Substitutions in a minibinder against Helicobacter pylori elongation factor P

The target was elongation factor P from Helicobacter pylori, a protein that helps ribosomes translate consecutive prolines. The site lay on a set of its β-strands and adjoining loops, and the binder was a helical protein of 90 residues.

Target sequence: MAIGMSELKKGLKIELGGVPYRIVEYQHVKPGKGAAFVRAKIKSFLDGKVIEKTFHAGDKCEEPNLVEKTMQYLYHDGDTYQFMDIESYEQIALNDSQVGEASKWMLDGMQVQVLLHNDKAISVDVPQVVALKIVETAPNFKGDTSSASKKPATLETGAVVQVPFHVLEGETIKVNTETEEYLEKVK

Starting binder sequence: GEAQEFFQLVLKELRQIPKEVEKRAKTPEEKRKLFAKLVRRVLRKKVKPELRRVAARILYHMFPKYRGEEGEEVLEEFEEEYEEYKRRNQ

At the start, binder helix 1 lay against target Gln72, Ile86, Asp108 and Gly109, helix 3 covered target Leu74, Tyr75, Met84 and Tyr89, and helix 4 reached target Ser88 through Glu90. All structures and outcomes were computed, and none was measured experimentally. Each design was made from the best design so far and compared with it.

1. K12R changed a helix 1 lysine with no stable target contact, and I58V shortened a helix 3 isoleucine resting on target Tyr75. In summary, the pair was a predicted setback. Val58 touched target Leu74 and Tyr75, but helix 1 lost hydrogen bonds from Glu2 and Ala3 and packing from Phe6, while its Gln4 gained a bond to target Gln72. The smaller valine may have shifted how the helices sat.

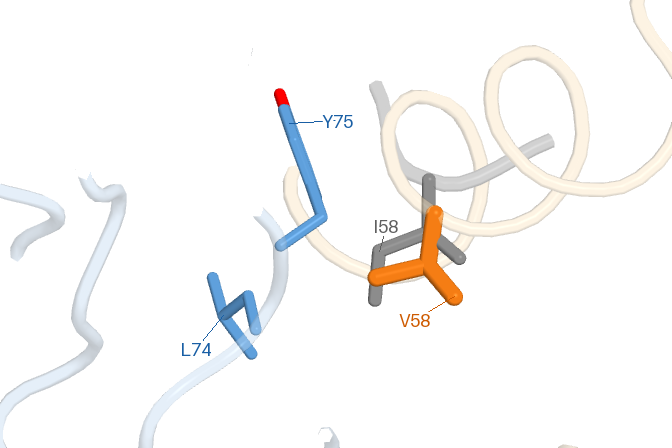
I58V is shown with target Leu74 and Tyr75, with the old side chain gray, the new one orange and target residues blue. Each close-up shows one of several predicted models, with close polar atoms joined by dashes; some don't hold up in repeat predictions, and the text doesn't count them.

2. L51F and V54A altered helix 3, where Leu51 lay against target Met84 and Tyr89, and Val54 against target Leu74 and Met84. Predicted affinity sank far below that of the starting design. The binder could not be placed reliably. Enlarging one side chain while shrinking its neighbor may have spoiled the fit to this hydrophobic patch.

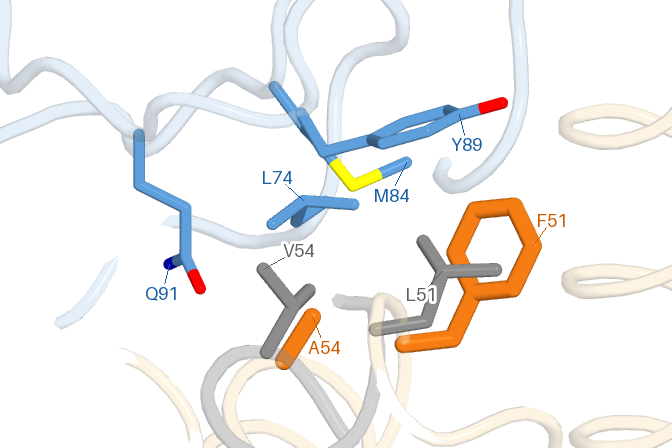
L51F and V54A are shown with target Leu74, Met84, Tyr89 and Gln91.

3. F6I, L51Y and V54I replaced residues surrounding target Met84, and R57H replaced an arginine hydrogen-bonded to target Gln91. The set was predicted to be strongly unfavorable for binding. No dependable bound arrangement emerged, and the loss could not be assigned to any single substitution.

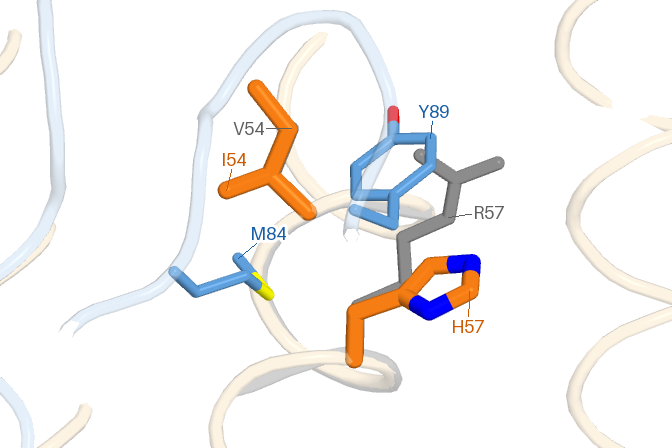
V54I and R57H are shown with target Met84 and Tyr89, the old binder laid onto the new pose.

4. Q4E, F7Y and L14F in helix 1 accompanied I58V. Gln4 had grazed target Gln72 and Gln111, Phe7 had covered target Gln72, Asp108 and Gly109, Leu14 had no lasting contact, and Ile58 had met target Tyr75. The computed result was a setback. Tyr7 no longer packed against target Gln72, and binder Phe6 left target Met84. That last loss recurred from design 1, suggesting a role for the shared valine.

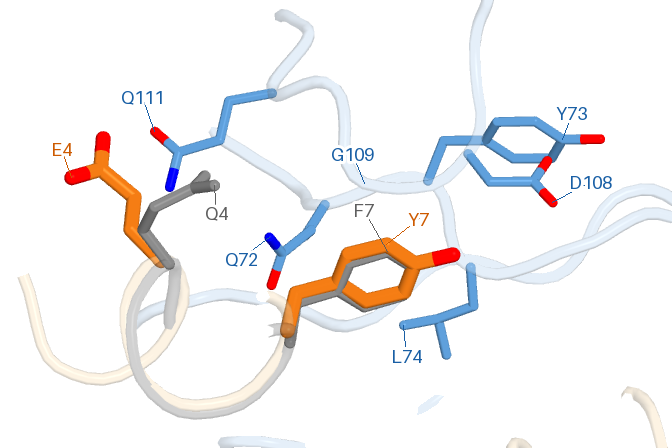
F7Y and Q4E are shown with target Gln72, Asp108, Gly109 and Gln111.

5. Q4N, V54A and R57N shortened the peripheral Gln4, the valine on target Leu74 and Met84, and the arginine bonded to target Gln91. Modelled affinity fell below that of the starting design. Asn57 kept the hydrogen bond, but Ala54 only skimmed the surface, and several helix 1 contacts disappeared. Alanine was probably too small for the hydrophobic patch, despite new packing by binder Ile58 and Tyr85.

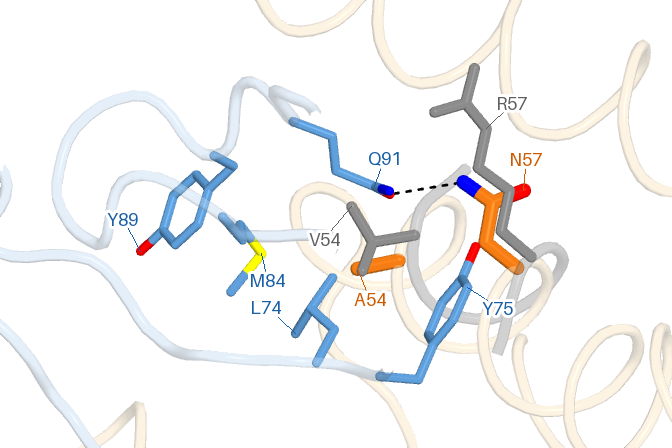
V54A and R57N are shown with target Leu74, Met84 and Gln91.

6. Q4N and R57N were combined with L11F and E50Q. Gln4 had grazed the site, Arg57 had bonded to target Gln91, Leu11 had lacked a stable contact, and Glu50 had rested on target Tyr89. The set was predicted to be favorable for binding and was carried forward. Asn57 both bonded to and packed against target Gln91, Gln50 stayed on target Tyr89, and Phe11 brushed target Asp108, although binder Ala3 and Phe6 lost contacts. A compact amide at 57, or removing a negative charge near an acidic site, may have helped.

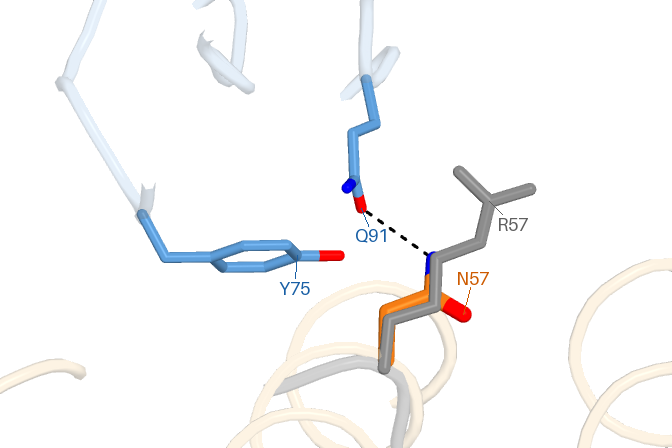
R57N is shown with target Tyr75 and Gln91.

7. N4Q and N57R restored the original residues beside target Gln72 and Gln91, Q50P replaced the glutamine on target Tyr89, and K19R changed a residue outside the interface. The prediction amounted to a setback. Pro50 and Arg57 retained their predecessors' contacts and others appeared elsewhere, so the contacts did not explain the decline.

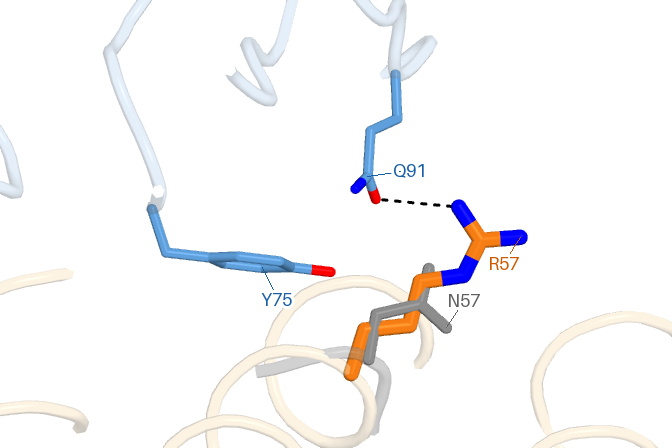
N57R is shown with target Tyr75 and Gln91.

8. P64G changed a loop proline without a stable target contact, and Y85W enlarged a helix 4 tyrosine that just reached target Tyr89. Predicted affinity rose slightly above that of the best design so far, and both substitutions were kept. Trp85 packed against target Tyr89, while Gly64 stayed out of the interface. The broader indole ring plausibly closed a gap, though an effect of the loop could not be excluded.

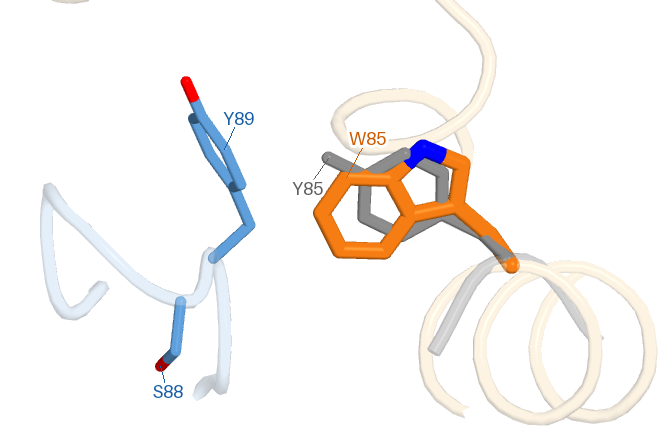
Y85W is shown with target Ser88 and Tyr89.

9. R15K and M62K changed residues in helices 1 and 3 that had no steady partner. Y82F removed the hydroxyl from a helix 4 tyrosine that bonded to the backbone of target Ser88 and Glu90 and lay on target Tyr89 and Glu90. The set was computed to be slightly favorable for binding and was carried forward. Lys62 formed a salt bridge with target Asp108, and Phe82 kept the packing without the hydrogen bonds. The new charge pair may have contributed, but it was not tested alone.

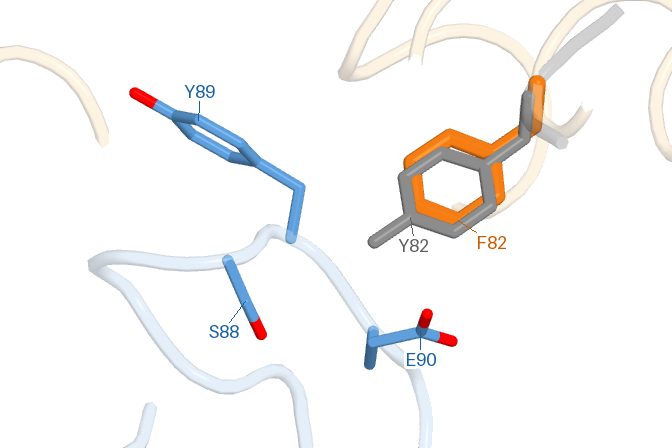
Y82F is shown with target Ser88, Tyr89 and Glu90.

10. A3F, F7Q and N57M were made together. Ala3 had touched target Ile86 and bonded through its backbone to target Gln72, Phe7 had covered target Asp108 and Gly109, and Asn57 had bonded to target Gln91. Overall, this was a predicted setback. Phe3 reached target Met84, Ile86 and Tyr89, and Gln7 bonded to target Gln72, but Met57 lost the hydrogen bond, and binder Arg53 lost a salt bridge with target Glu90. Those polar losses may have outweighed the added packing.

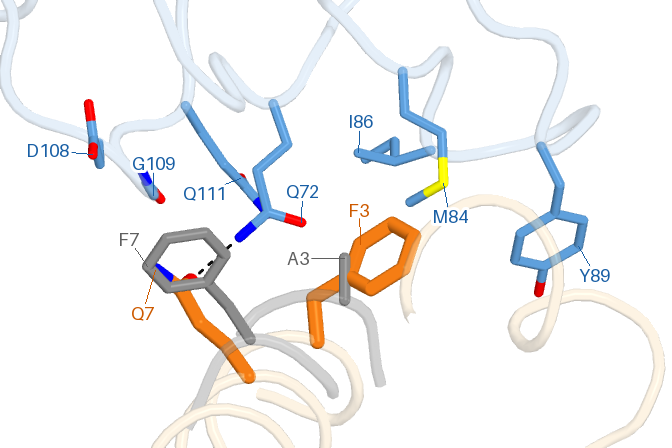
A3F and F7Q are shown with target Gln72, Met84, Ile86, Tyr89 and Gly109.

11. N4Q and F7N changed residues near target Gly109, N57M replaced the partner of target Gln91, and H61Y replaced a histidine that lay on target Tyr75 and Asp77 and bonded to the backbone of target His76. Computed affinity dropped far below that of the best design so far. Asn7 traded packing for hydrogen bonds, Met57 made only glancing contacts, and Tyr61 left target Asp77. Target Glu90 lost its salt bridge to binder Arg53 and sat near binder Glu83, so charge repulsion may have added to the damage.

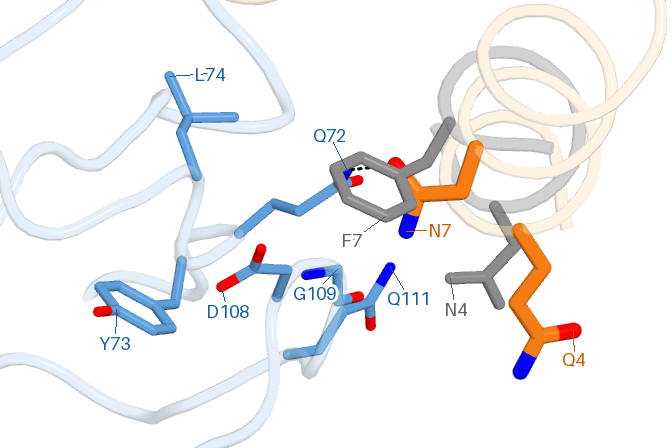
F7N and N4Q are shown with target Gln72, Asp108, Gly109 and Gln111.

12. A3T replaced the alanine contacting target Gln72 and Ile86, and H61I the histidine contacting target Tyr75, His76 and Asp77. The pair was predicted to be neutral for binding and was not kept. Thr3 stayed on target Ile86 and bonded to target Gln111. Ile61 preserved the packing without the backbone hydrogen bond, suggesting that this bond was dispensable or that new bonds offset its loss.

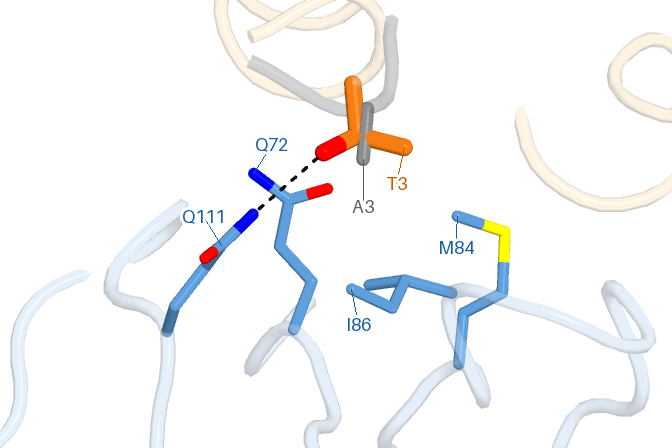
A3T is shown with target Gln72, Met84, Ile86 and Gln111.

13. E2R and N4R placed arginines where the binder had lightly touched target Tyr89, Gln72 and Gly109. Q50F replaced the glutamine on target Tyr89, and H61L the histidine on target Tyr75 and Asp77. The modelled outcome was a large setback. The binder's position became too uncertain for contacts to explain the result, though two long, positive side chains may have fitted poorly at the start of helix 1.

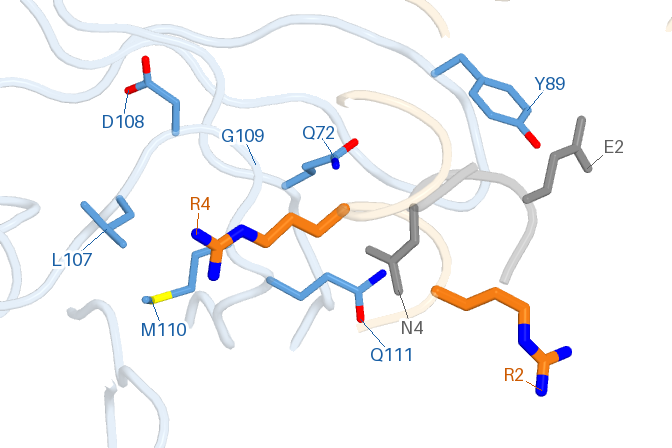
N4R and E2R are shown with target Gln72, Tyr89, Asp108 and Gln111.

14. E2L, F7L, L51Y and R53Q were combined. Glu2 had brushed target Tyr89, Phe7 had covered target Asp108 and Gly109, Leu51 had lain on target Met84 and Tyr89, and Arg53 had paired with target Glu90. Predicted affinity stayed about level with the best design so far, which was retained. Leu7 packed against target Gln72, Leu74 and Gly109, Tyr51 kept the leucine's partners, and Leu2 and Gln53 made no lasting contact. The new packing may have compensated for the lost salt bridge.

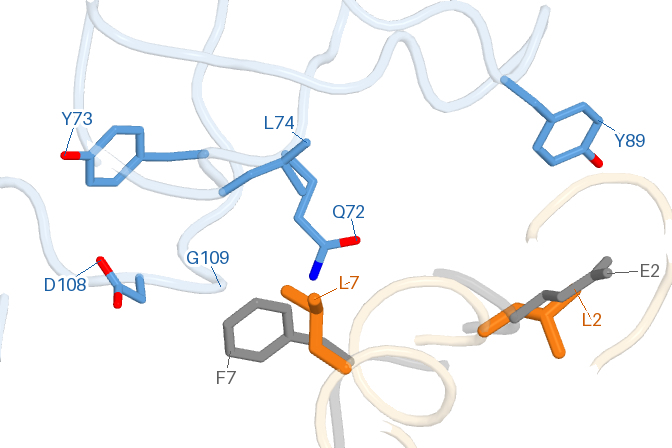
F7L and E2L are shown with target Gln72, Leu74, Tyr89 and Gly109.

15. A3P and N4D changed residues beside target Gln72, K12R a lysine outside the interface, and L51Y the leucine on target Met84 and Tyr89. The set was computed to be neutral for binding and was not adopted. Pro3 and Asp4 only grazed target Gln72 and Gln111, and binder Phe7 left target Asp108. Tyr51 again held both partners, suggesting that it had not by itself caused the loss in design 3.

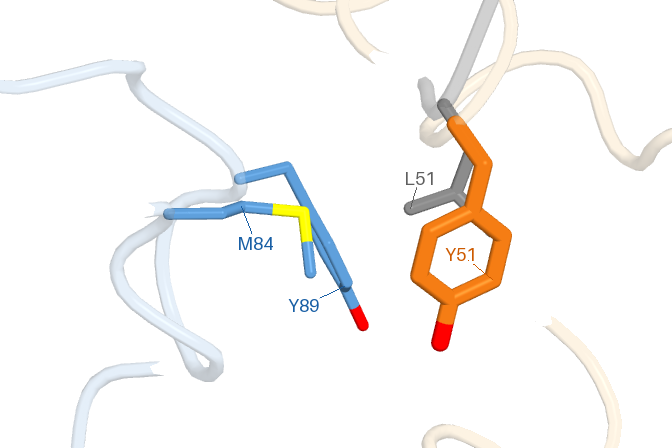
L51Y is shown with target Met84 and Tyr89.

16. A3P and L51Y were made on their own, replacing the alanine on target Ile86 and the leucine on target Met84 and Tyr89. In summary, the prediction was a neutral change, and neither was kept. Both new residues preserved that packing. Binder Phe11 replaced Phe7 on target Asp108, binder Asn4 bonded to target Gln72, and binder Arg53 lost its salt bridge, changes that apparently balanced.

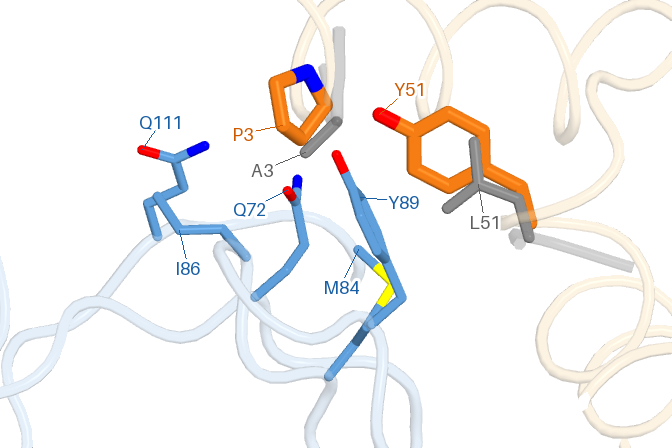
A3P and L51Y are shown with target Gln72, Met84, Ile86 and Tyr89.

17. L51W enlarged the leucine on target Met84 and Tyr89, N57A removed the amide bonded to target Gln91, and R53F and K86N replaced residues salt-bridged to target Glu90. The set was predicted to be strongly unfavorable for binding. No reliable complex was obtained. Stripping these polar partners while adding bulky rings was a plausible cause, though the individual effects were unresolved.

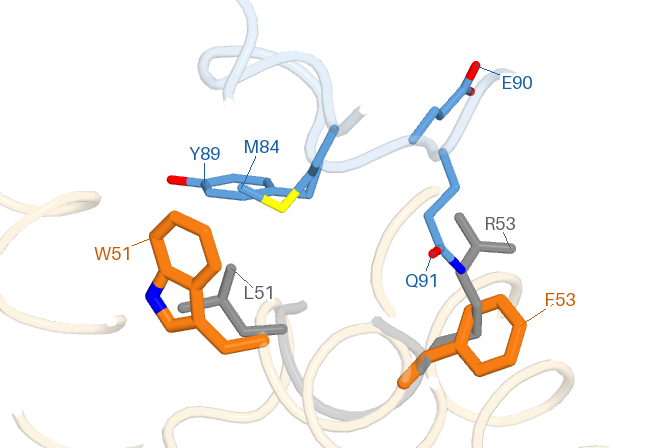
L51W and R53F are shown with target Met84, Tyr89, Glu90 and Gln91.

Design 9 was the best overall, carrying Q4N, L11F, R15K, E50Q, R57N, M62K, P64G, Y82F and Y85W. Its predicted binding was far better than that of the starting design, and its interface was modelled with confidence.

Final binder sequence: GEANEFFQLVFKELKQIPKEVEKRAKTPEEKRKLFAKLVRRVLRKKVKPQLRRVAANILYHKFGKYRGEEGEEVLEEFEEEFEEWKRRNQ

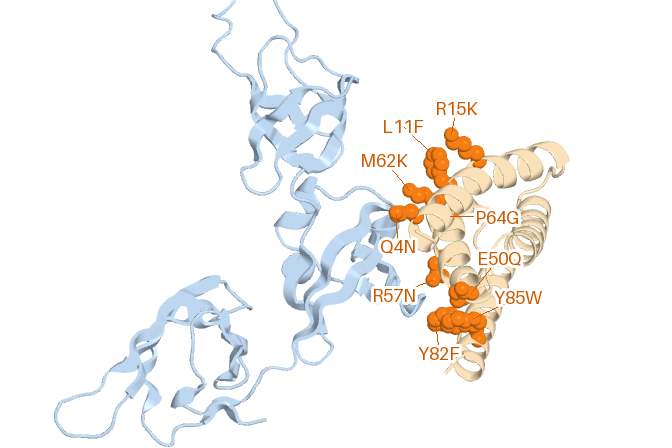
The final complex is shown with the target pale blue, the binder pale orange and side chains that differ from the start as orange spheres.

The predictions favored a hydrophobic center on binder helix 3, with Leu51, Val54 and Ile58 covering target Leu74, Tyr75, Met84 and Tyr89. Tyrosine was tolerated at 51, whereas every design that altered 54 or 58 fared worse. Binder Gln50 and the aromatic Phe82 and Trp85 surrounded target Tyr89. On helix 1, compact residues suited position 3, and phenylalanine or leucine suited position 7. Histidine or isoleucine at binder position 61 covered target Tyr75 and Asp77.

Around this center, the predictions favored a short amide at binder position 57 for target Gln91, and positive side chains facing the target's acids: binder Lys62 for Asp108, and binder Arg53 and Lys86 for Glu90. Losing the Arg53 bridge was tolerated while Lys86 remained. Features to avoid, as seen in poorer designs, included phenylalanine or tryptophan at 51, polar residues at 7, nonpolar residues at 57, arginines at 2 and 4, and removal of both positive partners of target Glu90. Because substitutions always came in groups, each of these preferences remained an inference.